The target is an SsgA family sporulation/cell division regulator from Streptomyces.

Target sequence: MTTVEQDEPRAAVPDEQDARPIDVAQVDADTAWALEIRFDVPDRPTIDVRTLRIAGALNLLVREGLGEENPDFRALHREADGLLKIDTSALTDTQAYDHCRALARIARTFCLVYSRTRRHH

Starting nanobody, numbered sequentially along the chain: QVQLQESGGGLVQPGGSLRLSCAASGSISDSNVLGWYRQVPGKERELVATITYRGLKIFADSARGRFTISRGNAKNTVYLQMNNLKPEDTAVYYCWSYDFGIGGTETWGQGTQVTVSS

Here is the predicted structure of the unmutated complex.
Amino acid sequence: MTTVEQDEPRAAVPDEQDARPIDVAQVDADTAWALEIRFDVPDRPTIDVRTLRIAGALNLLVREGLGEENPDFRALHREADGLLKIDTSALTDTQAYDHCRALARIARTFCLVYSRTRRHH
Amino acid sequence: QVQLQESGGGLVQPGGSLRLSCAASGSISDSNVLGWYRQVPGKERELVATITYRGLKIFADSARGRFTISRGNAKNTVYLQMNNLKPEDTAVYYCWSYDFGIGGTETWGQGTQVTVSS
């Protein structure tokens, strides 16, 4: 007869990941702003704030591992990784806007998948 | 909980350089952005530069071209290299962190004085 030995409870590991939920409403608002059809480039400080928020949310969405088994989603994960490493100091305002829009397209795609998973509970 | 400690402030002549350091401790995750704000007494804090965990860098207009930002090897330290300093750069510089999940919070350091005197 095999006895299963259980370890005593141990102190919590100090470096555990915080798995806070993604703020879908904020992601929807920021990506809608970025992807709106416009005739002019928005002012740079506004682009930068939206970029920071979208990038933060996209990092959380990538961490969820959404669709990584799918080759198309793996390509989106690689594109996201590149966009999340940009030094924007050398970008023109138009280039910064294009970068923000690129992040937003990916974040919107991942956020849709994330939201559908949450709705089935 | 994230805790932030700044260092590297001081007195410098116009045209000079300073390097600010911020040591982050506690639970740092890839959802944390780190950066620098500055404040002249009687005014609101204003952004100087930010760097995300993955290396995205954003700068205010006043800093672009003169300042650079980087993270250390363990990503627990952020540096602000300030070159060609001007009297208007005189301020208290605060390290800042933000966590982008629902219920995300700001964390601020105690600040370090930078004085650029003519």

All structures and outcomes here are computed predictions, with no experimental check.

## Variant 1

For binding to the target, L56N+I58V is predicted to be strongly detrimental. In the starting CDR2, L56 hydrogen-bonds backbone to backbone with target L84 and rests on I86, while I58 lies against target D48, T51 and L52. The variant cannot be placed reliably, but a polar asparagine and a shorter valine probably both give up nonpolar contact.

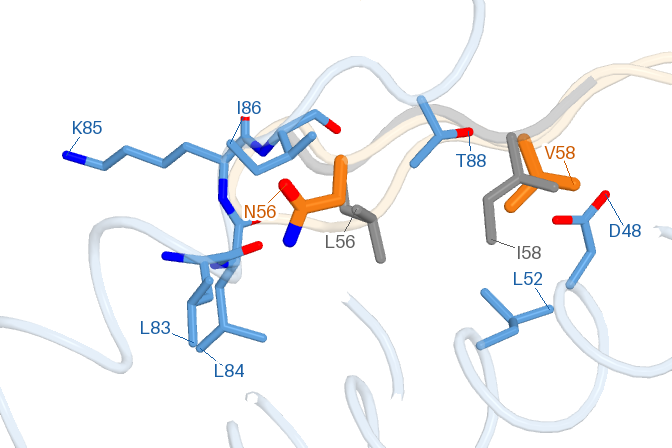
L56N+I58V overlaid on the earlier pose near target D48, L52, L84 and I86, with old side chains gray, new ones orange and target residues blue. The close-ups each come from a single predicted structure, whose polar contacts are dashed; the text follows the consensus of the predictions, so the two can differ.

## Variant 2

Relative to the best design so far, still the starting one, S31G+R54S+K57R+I102P greatly weakens the predicted association. No dependable arrangement emerges. Serine is too short to reproduce R54's salt bridge to target D81, and proline lacks a backbone NH where I102 bonds to target R20 and P21. Either could matter, but neither is separated from S31G, beside target L60, or the conservative K57R.

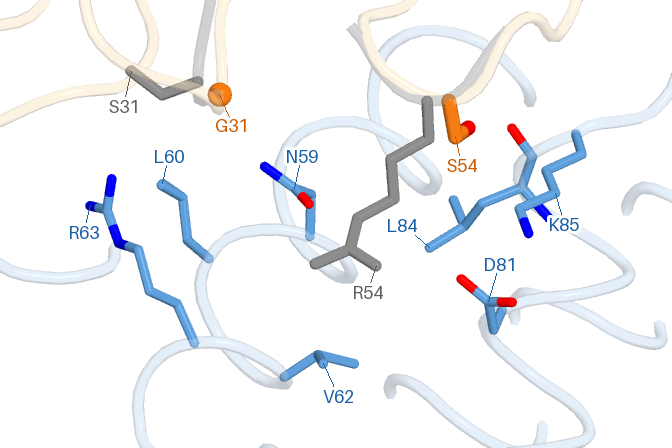
R54S and S31G overlaid on the earlier pose, with target N59, L60 and D81.

## Variant 3

With I58L+T105D, interaction with the target is expected to be strongly disfavoured. The binder's position becomes uncertain. T105 only grazes target R20, so I58 is the likelier cause: leucine is just as hydrophobic but branches differently, and may fit poorly against target T51 and L52. The added charge in CDR3 could also contribute.

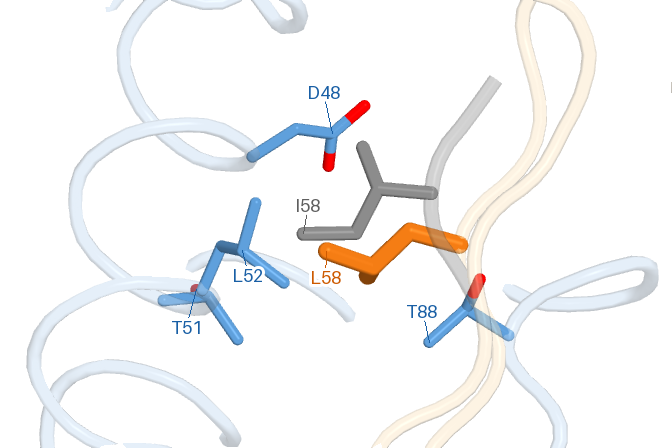
I58L beside target D48, T51 and L52.

## Variant 4

In the binder's CDR2, K57R+F59N strengthens predicted binding. R57 keeps the lysine's backbone hydrogen bonds to target I86 and T88, and its guanidinium adds a salt bridge to target D87. The new asparagine stays against target S89 and hydrogen-bonds to it, which phenylalanine's ring cannot do. Binder V33 also comes into contact with target L52. Either new polar interaction could account for the gain, and both substitutions are carried forward.

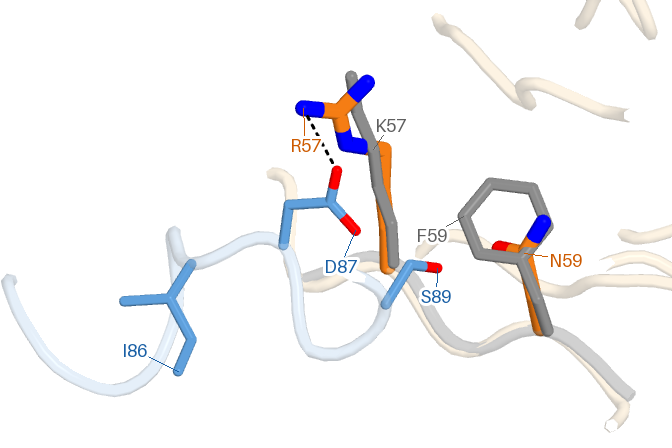
K57R+F59N with target I86, D87 and S89.

## Variant 5

For binding, D30S+N59F is predicted to be highly detrimental. The binder shifts, and neither new residue holds a consistent contact. D30 had formed a salt bridge with target R63 and a backbone hydrogen bond to target N59, while the binder's own N59 had bonded to target S89. Phenylalanine at 59 was compatible with the starting pose, so I suspect the lost charge pair in CDR1.

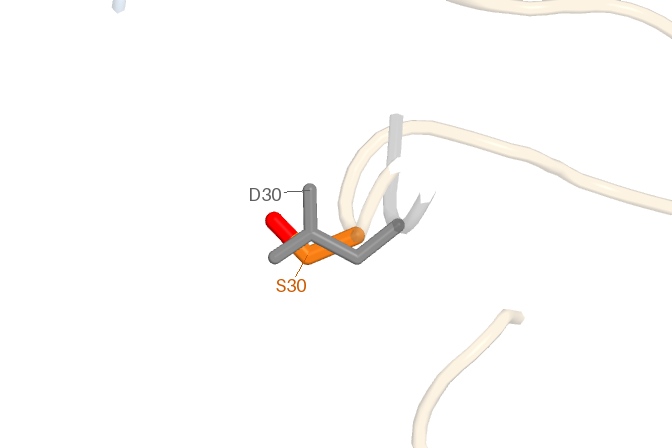
D30S, with the old binder overlaid on the new pose and no target residue near enough to draw.

## Variant 6

Compared with the best design so far, L34M+R54S+N59F+I102P sharply weakens the modelled association. There is no trustworthy pose to inspect. L34 has no lasting target contact, and N59F removes the side chain that bonds to target S89. R54S and I102P recur from variant 2, again putting the bridge to target D81 and the backbone bond to target P21 at risk together.

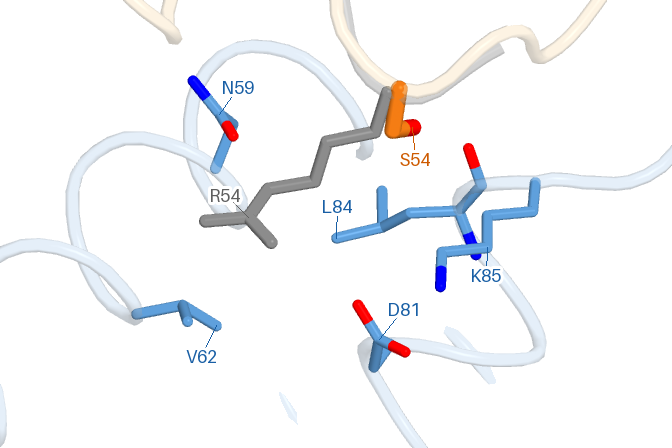
R54S overlaid on the earlier pose near target N59, D81 and L84.

## Variant 7

Under S31G+T52F+N59F+I102Y, the predicted interaction is favoured. The clearest change is at binder position 52: threonine only brushed target L52 and L84, whereas phenylalanine lies across target L52, A55 and G56. Those last two small residues leave room on the helix for a ring, so better nonpolar burial is a plausible explanation, though T52F is not tested alone. Y102 keeps the backbone bond to target P21 and the contacts with P21 and D23, and G31 remains peripheral.

There are costs. F59 touches target S89 without a hydrogen bond, D30 loses its backbone bond to target N59, D99 loses close packing with target R20, and binder D61 approaches the like-charged target D48. R57's salt bridge to target D87 is also no longer evident. All four substitutions are carried forward, so position 59 is phenylalanine again.

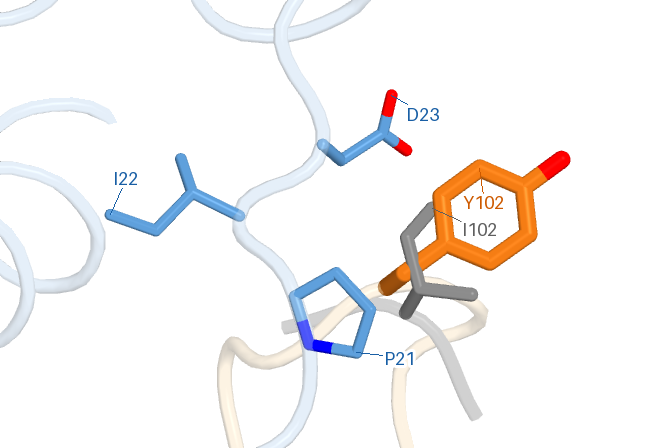
I102Y beside target P21, I22 and D23.

## Variant 8

Spread across all three CDRs' flanking arrangement of loops, S29F+R57S+I58T+T105E greatly weakens predicted binding. The complex is left poorly defined. S29 and T105 hardly reach the target, which points to CDR2. Serine could keep R57's backbone bonds but offers little surface to target D87, and threonine puts a smaller, polar group where I58 meets target T51 and L52.

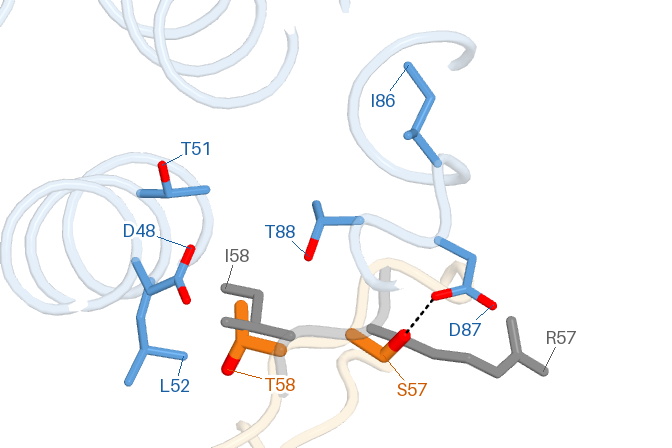
R57S+I58T with target T51, L52, I86 and D87.

## Variant 9

The computed effect of V33M+T50W+G101F+Y102R on binding is severely detrimental. No convincing binding mode is found. V33 and T50 both already touch target L52, so methionine and tryptophan may overcrowd it. G101F adds bulk near target R20, P21 and L60, and Y102R replaces the ring against target P21 with a charged chain.

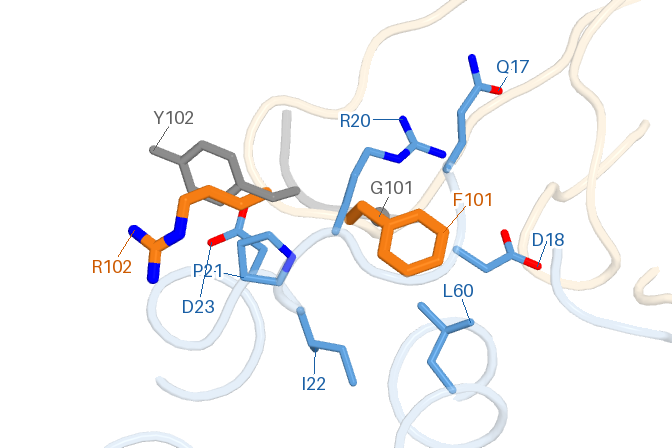
Y102R and G101F near target R20, P21, D23 and L60.

## Variant 10

Against the best design so far, F52V+R54Y+L56Y+G103A markedly weakens the predicted association. With no settled pose, we can only reason from the old contacts. Valine would cover less of target L52, A55 and G56, Y54 cannot form the salt bridge to target D81, and Y56 may be too large beside target L84 and I86. G103 has only a glancing contact with target D23.

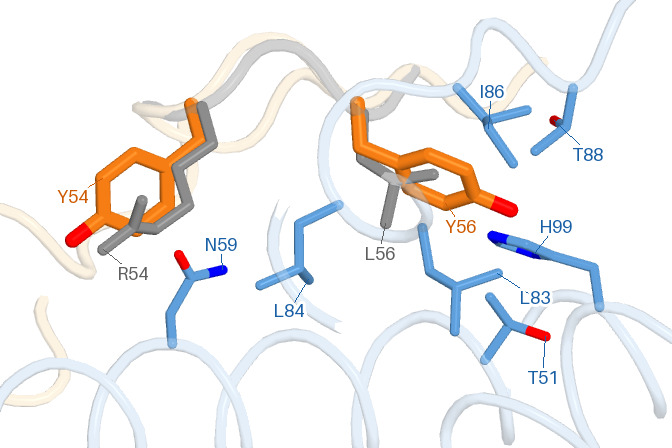
L56Y and R54Y overlaid on the earlier pose, with target N59, L84 and I86.

## Variant 11

With F52M+R54M, the modelled interaction is strongly disfavoured. Here the new contacts can be read. M52 still meets target A55 and G56 but no longer L52. M54 stays against target L84 but loses both the salt bridge to D81 and the hydrogen bond to target N59.

Elsewhere, binder T50 lets go of target L52, and Y102 of target D23. D30 regains its backbone bond to target N59 and D61 no longer sits near target D48, but these do not compensate. Flexible hydrophobic chains seem to be poor replacements for the ring, the guanidinium or both.

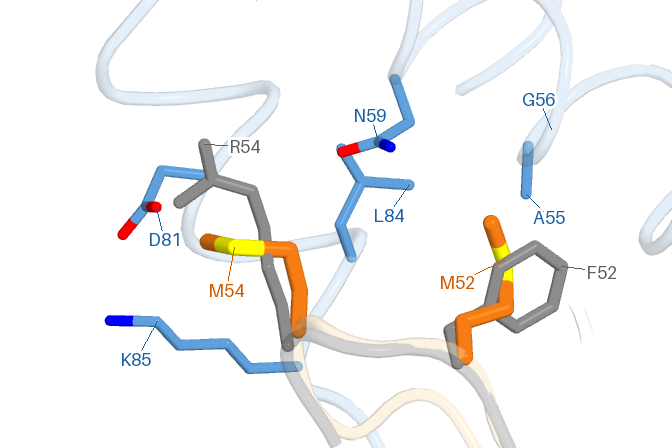
R54M and F52M, with the old binder overlaid on the new pose near target A55, G56, N59 and D81.

## Variant 12

In CDR1 and CDR2, D30S+G55T+L56F+F59L substantially weakens predicted binding. The binder finds no well-defined position. D30S again removes the charge partner of target R63, and F59L shrinks the side chain on target S89. Threonine may restrict the turn at G55, and a ring at 56 may crowd target L84 and I86, disturbing the backbone pairing there.

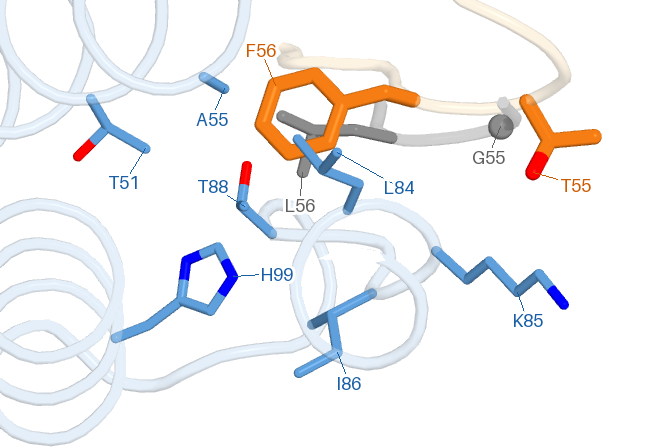
L56F and G55T near target L84, K85 and I86.

## Variant 13

For binding, G31Y+I58V+W96F+F100Y is expected to be very detrimental. The placement is again unreliable. F100 lies on target L52, R53 and G56, where an extra hydroxyl may lack room or a partner. I58V trims the CDR2 contact as in variant 1, G31Y adds bulk near target L60 and R63, and W96 only skims target L52. The contacts do not single out a cause.

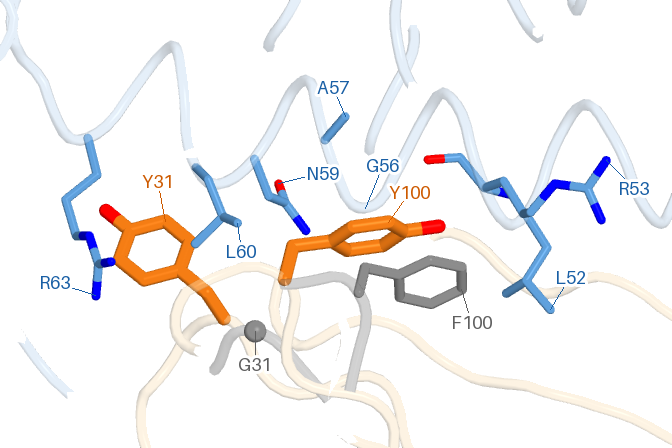
F100Y and G31Y with target L52, R53, G56, L60 and R63.

## Variant 14

Relative to the best design so far, S29G+F52H+I58R+G103L greatly weakens the computed association. Its geometry remains unresolved. S29 and G103 are marginal to the interface, but F52H and I58R make two hydrophobic neighbours of target L52 polar or charged. Even the negative target D48 nearby may not repay the cost of burying an arginine.

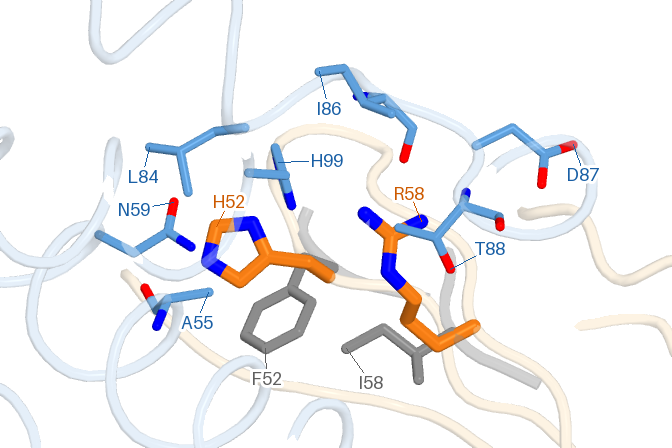
I58R and F52H overlaid on the earlier pose near target A55, L84, I86 and T88.

## Variant 15

Under G31S+V33I+F52Y+R57K, interaction is predicted to be heavily disfavoured. These mild-looking changes leave no credible pose. S31 and K57 were both accommodated in the starting design, so suspicion falls on the other two. Isoleucine adds a carbon beside target L52, and tyrosine adds a hydroxyl to the ring on target A55 and G56, suggesting that this patch has little spare room.

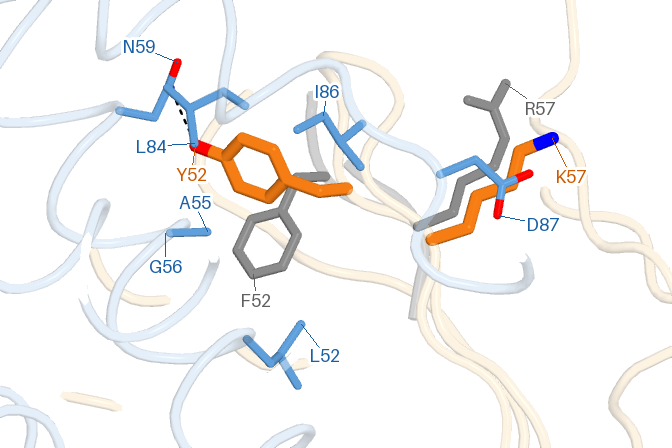
F52Y and R57K with target L52, A55, G56 and D87.

## Variant 16

In CDR2 and CDR3, G55A+I58D+G103N+T105V severely weakens predicted binding. No consistent docking is obtained. G55, G103 and T105 make only faint contacts, though replacing glycines can strain a loop. I58D is the most obvious liability, since it would put a carboxylate against hydrophobic target L52 and next to the negative D48.

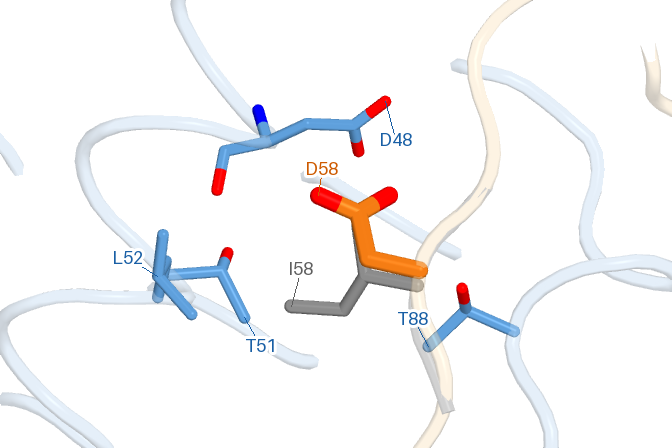
I58D overlaid on the earlier pose, with target D48, T51 and L52.

## What this target wants

The best design overall is variant 7, which differs from the start by S31G+T52F+K57R+I102Y. It has a confidently modelled interface and is predicted to bind far better than the starting nanobody.

Final sequence: QVQLQESGGGLVQPGGSLRLSCAASGSISDGNVLGWYRQVPGKERELVATIFYRGLRIFADSARGRFTISRGNAKNTVYLQMNNLKPEDTAVYYCWSYDFGYGGTETWGQGTQVTVSS

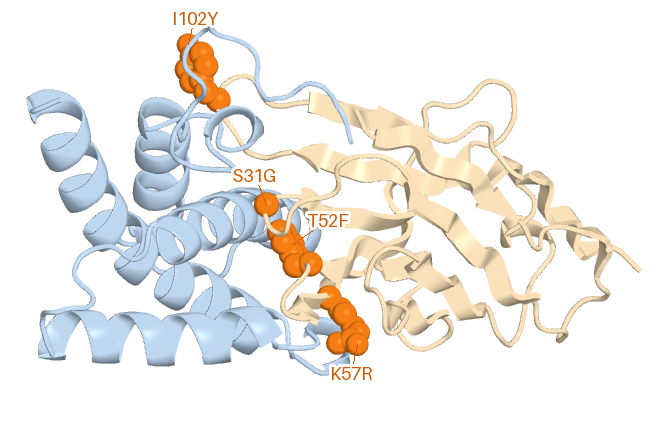
The final complex, with the target pale blue, the binder pale orange and the side chains that differ from the start as orange spheres.

The predictions favour a closely fitted, largely nonpolar core around target L52, supplied by binder V33, T50, F52, I58 and F100. Phenylalanines suit the helical surface at target A55 and G56. Every variant that replaces F52 or I58 fares much worse, even with similar side chains, although each also carries other substitutions.

Beside this core, they favour CDR2 backbone bonds to target L84, I86 and T88, with leucine at 56 and a long basic residue at 57. Complementary charges line the edge: binder R54 with target D81, D30 with R63, R64 with D48, and D99 with R20. Position 102 works with isoleucine or tyrosine, both keeping the backbone bond to target P21. Position 59 accepts phenylalanine or asparagine, and position 31 serine or glycine.

The predictions argue against extra bulk or polarity around target L52, removing the charges of binder R54 or D30, large rings at 56 and proline at 102. Because no substitution is tested alone, these are inferences from combinations.